The target is the tetratricopeptide TPR_2 repeat protein from Chthoniobacter flavus.

Target sequence: MRLAPEASLGWLILGIVQYDRTRYDNALASLAQAAVLDPRNAMVHQYLGVTIGQKGWYSGAEDEMRKAIELDPSYAQAHFNLAVFYLQRNPPAVELARRHYERALELGAAPDPDVEKSLTPPKQ

Starting nanobody, numbered sequentially along its chain: QVQLQESGGGLVQAGGSLRLSCAASERILSNLNVGWFRQGPGKEREFAAAIRKIFGSTYYADSVKGRFTISRDNDKNTVYLQMNSLKPDDTAVYYCAAGLPWGPFRADDESQYNYWGQGTQVTVSS

A model of the two together, with the target as the first chain:
């Protein structure tokens, strides 16, 4: 397969616009094409992950967020969203979520009361 | 483009109730954070209430807490704002707003909301 980073950018931008307009099936197709053409773009994987997560496919969304973080370990939004995906598991993966949430805060993400509540065990 | 439409506004006596509805041009509200903002005569627009998609949590401005209830009906793809014990100070244009559900959420921050309705007038007479 031939990589094409400049063409990938076009698909990424289209996918972001489609995602913002809640056209999630279209966004998924565009972002998948962006990933084929430039599979080492962390932003492509972050948007692919939230688009997959919007469709309820949380295992795939986690995989994409982990890939975004592998490509850019300082990607605050990817750490935050991965923490949320870990909390969507049944049962929630609380300690994994805590690790990534704390990393997101270190990277400048704003504190989130719902995440913090979910990370705090109920008092016995 | 997603278009939001508010309904249910009108004239009501102090102490009365109204229920506002927010619907979208597509069946997408069940997948978004949804908030209600209001702008009274001569005032800046202010936060009233919100419901978050991911956690299902609800948020209220102090001025409406205990009197207003936000809820979501996924079957009808509609968000409601039940307004009880209305006061003349609640007179405003009420706007429905919706935002993407991922990322940190600050319910009273207008920049968190990507789509806005045109507003519905609520007038509370004494």
């Amino acid at each position: 397969m031939r990589l094409a980073p400049e063409a990938s950018l076009g698909w990424l931008i289209l996918g972001i616009v489609q995602y913002d307009r809640t056209r999630y099936d279209n966004a998924l197709a565009s972002l998948a094409q962006a990933a084929v053409l430039d599979p080492r773009n962390a932003m492509v994987h972050q948007y692919l992950g939230v688009t997959i997560g919007q469709k309820g496919w949380y295992s795939g969304a986690e995989d994409e967020m982990r890939k975004a973080i592998e490509l850019d370990p300082s990607y605050a939004q990817a750490h935050f969203n991965l923490a949320v995906f870990y909390l969507q598991r049944n049962p929630p993966a609380v300690e994994l979520a805590r690790r990534h949430y704390e990393r997101a805060l270190e990277l400048g993400a704003a504190p989130d009361p719902d995440v913090e509540k979910s990370l705090t065990p109920p008092k016995q | 483009q997603v278009q939001l439409q508010e309904s249910g506004g009108g004239l009501v006596q102090a102490g009365g109730s109204l229920r506002l509805s927010c619907a979208a041009s597509e069946r997408i509200l069940s997948n978004l954070n949804v908030g209600w903002f209001r702008q009274g005569p001569g005032k800046e627009r202010e936060f009233a209430a919100a419901i978050r998609k991911i956690f299902g949590s609800t948020y209220y401005a102090d001025s409406v807490k205990g009197r207003f209830t936000i809820s979501r009906d996924n079957d009808k793809n509609t968000v409601y704002l039940q307004m009880n014990s209305l006061k003349p100070d609640d007179t405003a244009v009420y706007y429905c707003a919706a935002g993407l559900p991922w990322g940190p959420f600050r319910a009273d921050d207008e920049s968190q909301y990507n789509y806005w309705g045109q507003g519905t007038q609520v007038t509370v007479s004494s």

All structures here are models, and the binding outcomes were predicted from them rather than measured.

The G103L mutation in the binder's CDR3 was predicted to weaken binding. Gly103 had hydrogen-bonded through its backbone to the target's Asn81. The mutant could not be placed reliably, but a backbone lying so close to a target helix may leave little room for a side chain.

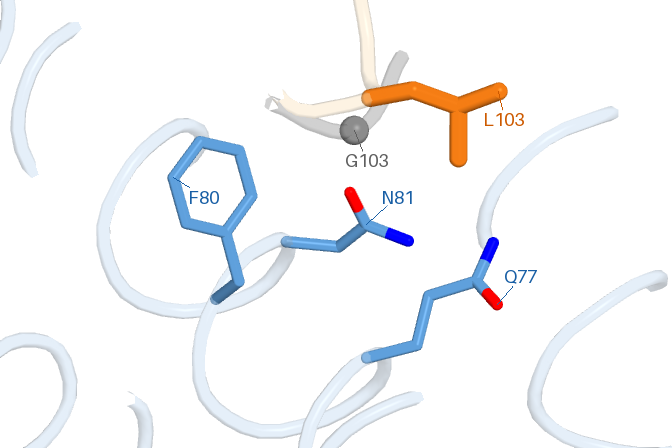
G103L beside target Gln77, Phe80 and Asn81, with the old side chain gray, the new one orange and target residues blue, as in all close-ups. Only one of the repeated predictions is pictured each time, with dashes for its possible hydrogen bonds; only those that persist from model to model count as bonds in the text.

With L32F in CDR1 and G103N together, predicted affinity also decreased. Leu32 had rested against the target's Thr22, and the new contacts were uncertain at both sites. Either mutation could have been responsible, although the result was consistent with a preference for glycine at 103.

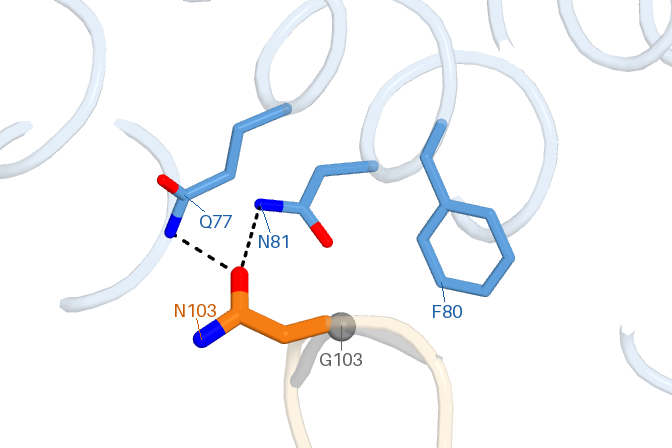
G103N near target Gln77, Phe80 and Asn81.

F55R, in CDR2, sharply lowered predicted affinity and left the binding orientation in doubt. Phe55 had packed against the target's Asp114 and Val115. Arginine might seem a natural partner for an aspartate, but the flat, nonpolar ring apparently mattered more than an extra positive charge.

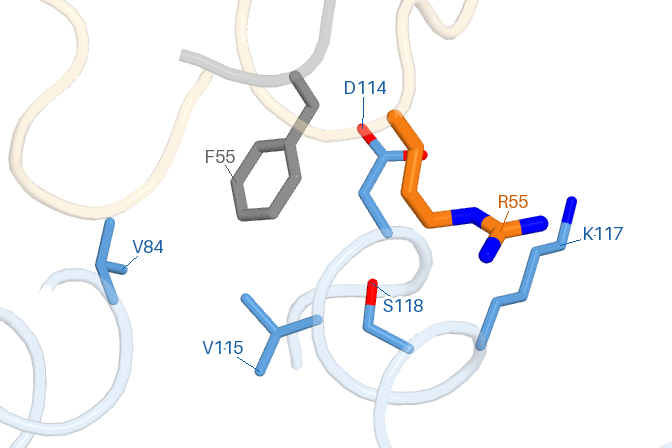
F55R with target Val84, Asp114, Val115, Lys117 and Ser118.

At the neighboring position, I54N gave lower predicted affinity. Isoleucine and asparagine both merely grazed the target's Val84 and Gln88, so the contacts did not explain the difference. A small polar amide may be a poor match for the valine.

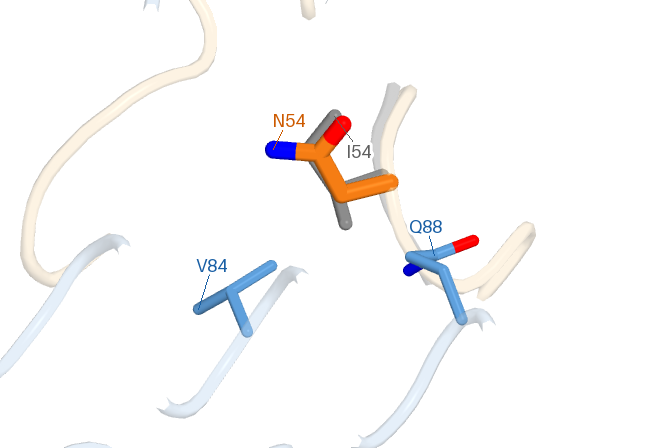
I54N opposite target Val84 and Gln88.

The CDR2 mutation R52M was predicted to weaken binding greatly. Arg52 had formed salt bridges with the target's Asp112 and Asp114. Methionine is also long and flexible but has no charge to offer these carboxylates, which probably explains why no dependable complex emerged.

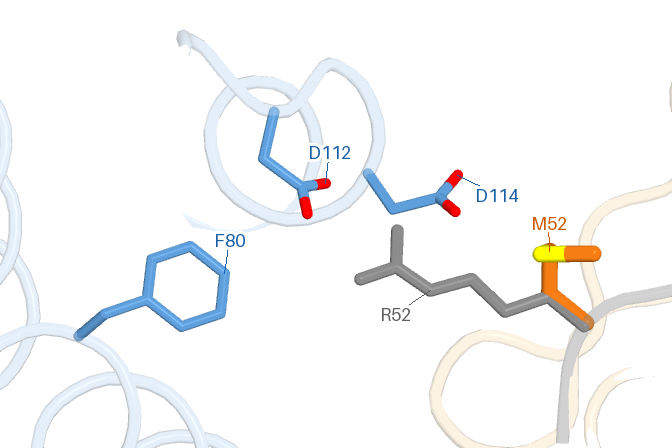
R52M, overlaid on the incumbent's pose, with target Phe80, Asp112 and Asp114.

Predicted affinity fell steeply for the mutant combining S57R in CDR2 with L100I in CDR3. Ser57 had hydrogen-bonded to the target's Asp114, while Leu100 had lain against its Tyr19 and Asp20. A bulky arginine might have crowded the aspartate, or the branched isoleucine might have disturbed CDR3, but the model was too uncertain to tell.

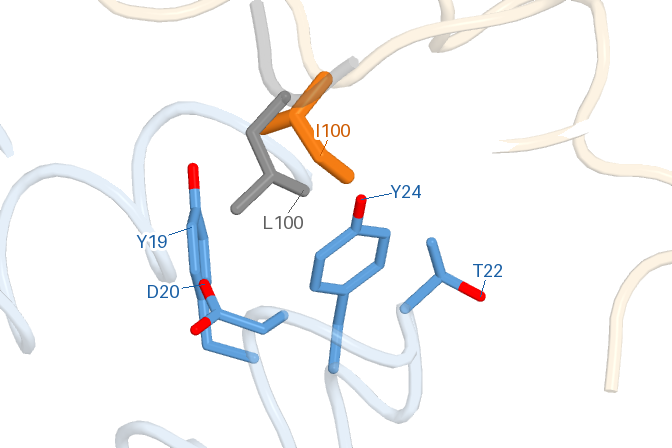
L100I among target Tyr19, Asp20, Thr22 and Tyr24.

R52L paired with G103Y likewise produced a large decrease in predicted affinity. This mutant removed the charge that had engaged the target's Asp112 and Asp114 and put a large ring where the backbone had met its Asn81. Its placement was unreliable, and both mutations were plausible causes. The starting nanobody remained the incumbent.

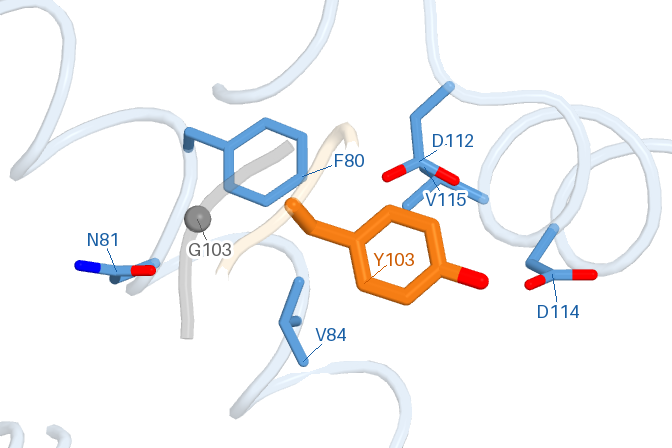
G103Y, overlaid on the incumbent's pose, with target Phe80, Asn81, Val84, Asp112, Asp114 and Val115.

I54F was predicted to strengthen binding, and this mutant became the incumbent. Where isoleucine had only brushed the target's Val84 and Gln88, phenylalanine packed against both. The binder's Phe55 also gained contact with target Leu87 and Ser118, while its Trp102 left Val84 and formed a hydrogen bond to target Tyr19. The larger ring probably filled space along the helix that the smaller residues had left open.

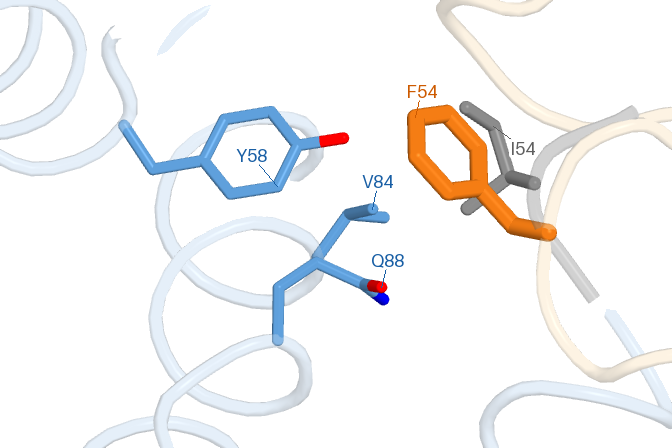
I54F alongside target Tyr58, Val84 and Gln88.

When F54Q replaced that ring, predicted affinity decreased. The glutamine hydrogen-bonded to the target's Gln88, but the packing at this position disappeared, and the binder's Phe55 lost contact with target Val84 and Ser118. Trp102 of the binder reverted from Tyr19 to Val84. Taken with the asparagine result, this suggested that nonpolar coverage was worth more here than an amide, so Phe54 stayed.

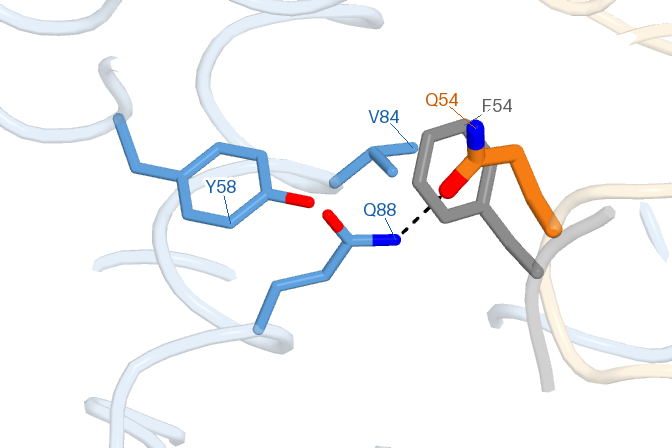
F54Q facing target Tyr58, Val84 and Gln88.

L100D brought a large increase in predicted affinity and was carried forward. Leucine had packed against the target's Tyr19 and Asp20, whereas aspartate touched Tyr19 and hydrogen-bonded to it. Elsewhere, the binder's Asn31 gained packing against target Tyr24, and its Trp102 lost a hydrogen bond to target Gln54. A carboxylate is a good acceptor for a tyrosine hydroxyl, so this site probably favored a polar partner, though the contacts alone hardly accounted for so large a gain.

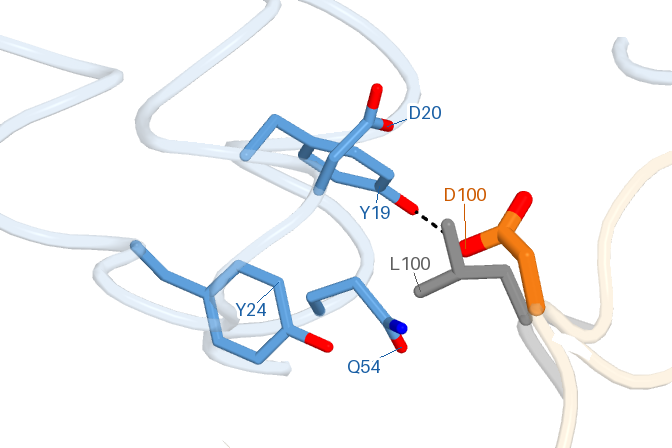
L100D with target Tyr19, Asp20, Tyr24 and Gln54.

The mutant carrying S57N and the CDR3 mutation Y115W had lower predicted affinity than the new incumbent. Asn57 preserved the hydrogen bond to the target's Asp114 and, along with the binder's Tyr59, added packing against it. Trp115 still rested on target Thr22 but lacked the tyrosine's hydrogen bond to the backbone of target Asp20. These contacts offered no clear explanation, although extra bulk at either site may have been unfavorable.

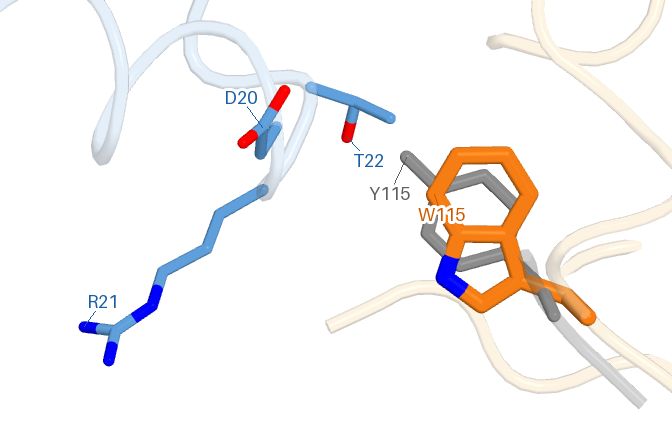
Y115W near target Asp20, Arg21 and Thr22.

With W102F and Y115F, both in CDR3, predicted affinity increased, making this double mutant the incumbent. Phe102 retained the tryptophan's packing against the target's Val50, Gln54, Asn81 and Phe85, but gave up contact with Gly53 and hydrogen bonds to Tyr19 and the Val50 backbone. Phe115 stayed on target Thr22 without the bond to the Asp20 backbone. Those hydrogen bonds were evidently dispensable in the model. The smaller rings may have fitted more comfortably, but the gain could not be assigned to either alone.

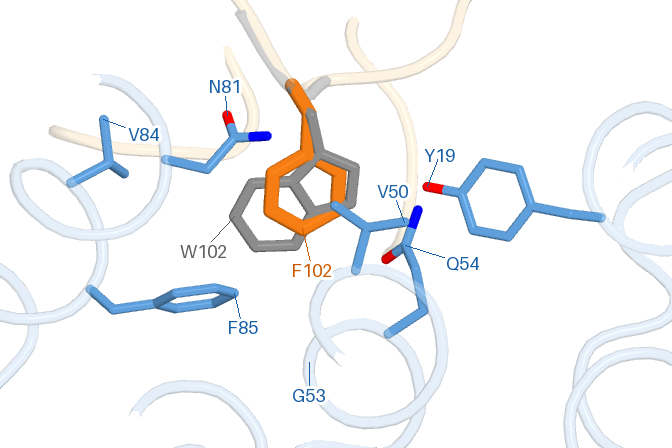
W102F surrounded by target Tyr19, Val50, Gly53, Gln54, Asn81, Val84 and Phe85.

P101A left predicted affinity essentially unchanged, and the incumbent kept its CDR3 proline. Pro101 had packed against the target's Gln54, which alanine scarcely reached. The binder's Asp100 gained a hydrogen bond to that glutamine, perhaps offsetting the loss.

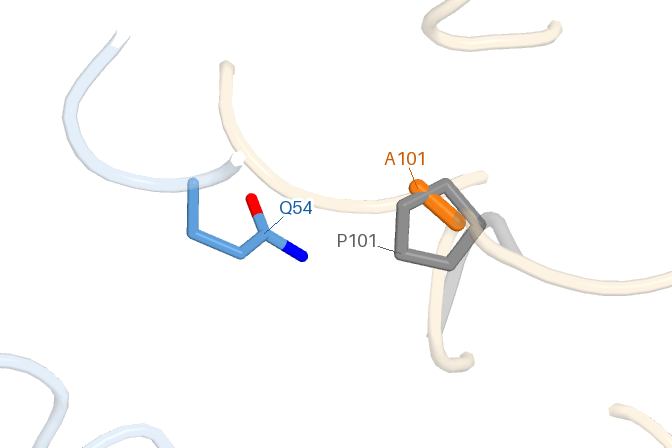
P101A next to target Gln54.

Combining N31L in CDR1 with F102V was predicted to weaken binding severely. Asn31 had packed and hydrogen-bonded against the target's Gln54, whereas leucine kept only the bond from its own backbone, along with packing on target Tyr24. Val102 reached only target Val50, abandoning Gln54, Asn81 and Phe85, and the binder's Gly103 lost its bond to Asn81. New hydrogen bonds from the binder's Lys53 to target Gln54 did not compensate. The missing amide and the underfilled site could both have contributed.

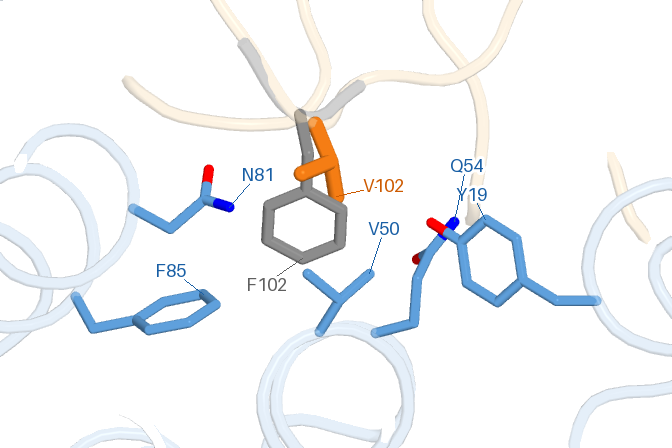
F102V with target Tyr19, Val50, Gln54, Asn81 and Phe85.

K53A in CDR2 together with P104F in CDR3 lowered predicted affinity. Lys53 had only skimmed the target's Gln54 and Tyr58, and alanine made no lasting contact. Pro104 had sat against target Phe80 and Ala110, while phenylalanine spread over Ala76, Gln77, Phe80 and Ala109. However, the binder's Asn31, Phe54 and Phe55 lost packing against target Tyr24, Val84 and Leu87, respectively. Local gains may have come at the expense of the wider fit, though the two mutations were not separated.

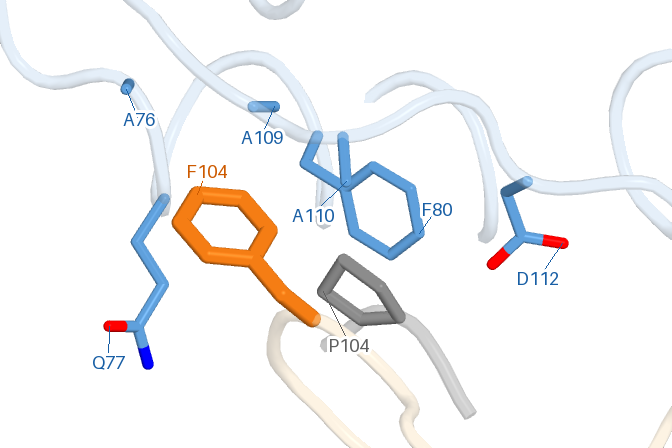
P104F beside target Ala76, Gln77, Phe80, Ala109, Ala110 and Asp112.

Predicted affinity was far lower with R52D. The salt bridges to the target's Asp112 and Asp114 vanished, and the new aspartate found no steady partner. The nanobody shifted, losing the hydrogen bond from its Tyr59 to Asp114 and the packing of its Phe55 and Val2 on target Val84 and Thr22. Charge repulsion may have contributed, but the methionine result suggested that losing the arginine was damaging enough.

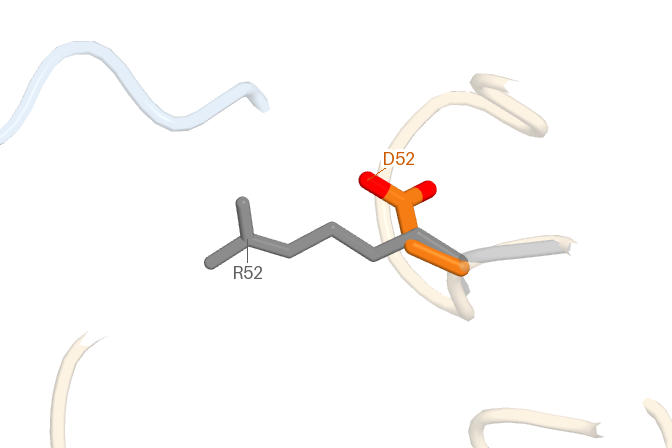
R52D, with the incumbent overlaid on the mutant's pose and no target residue close enough to draw.

E26Y, in CDR1, made no appreciable difference to predicted affinity and was not adopted. Glu26 had formed a salt bridge with Arg23 in a target loop. Tyrosine instead packed against that arginine and hydrogen-bonded to target Thr22 and the Arg21 backbone, apparently an even exchange.

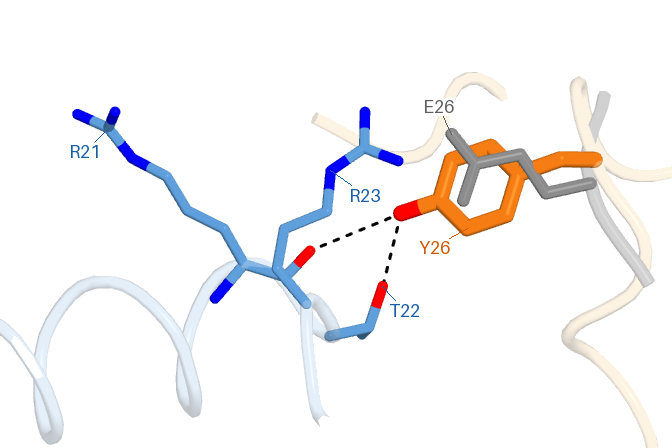
E26Y with target Arg21, Thr22 and Arg23.

The best design overall carried I54F, L100D, W102F and Y115F. Its interface was modeled with confidence, and its predicted affinity was much higher than that of the starting nanobody.

Final sequence: QVQLQESGGGLVQAGGSLRLSCAASERILSNLNVGWFRQGPGKEREFAAAIRKFFGSTYYADSVKGRFTISRDNDKNTVYLQMNSLKPDDTAVYYCAAGDPFGPFRADDESQYNFWGQGTQVTVSS

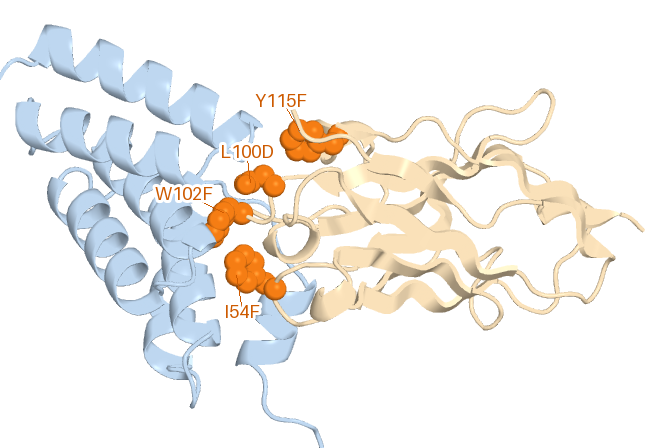
The whole final complex, with the target pale blue, the binder pale orange and side chains that differ from the start as orange spheres.

For this target, the predictions favor a binder that meets the acidic Asp112 and Asp114 with arginine at position 52, supported by hydrogen bonds from its Ser57 and Tyr59. They favor aromatic rings against the target's helices: phenylalanine at 54 for Val84 and Gln88, at 55 for Val84, Leu87 and Val115, and at 102 for Val50, Gln54, Asn81 and Phe85. Aspartate at 100 suits the target's Tyr19, and glycine at 103 lets the backbone bond to its Asn81. The evidence for Phe102, like that for Asn31 against target Gln54, Pro104 against Phe80 and Phe115 against Thr22, came only from paired mutations. Binder positions 26 and 101 each tolerated the one alternative tried.

The changes to avoid, by these predictions, are removing or reversing the charge at 52, placing amides at 54 or arginine at 55, and adding a side chain at 103. Shrinking 102 to valine is also suspect. Extra hydrogen bonds or contacts did not by themselves raise predicted affinity, so each should be weighed against the packing it displaces.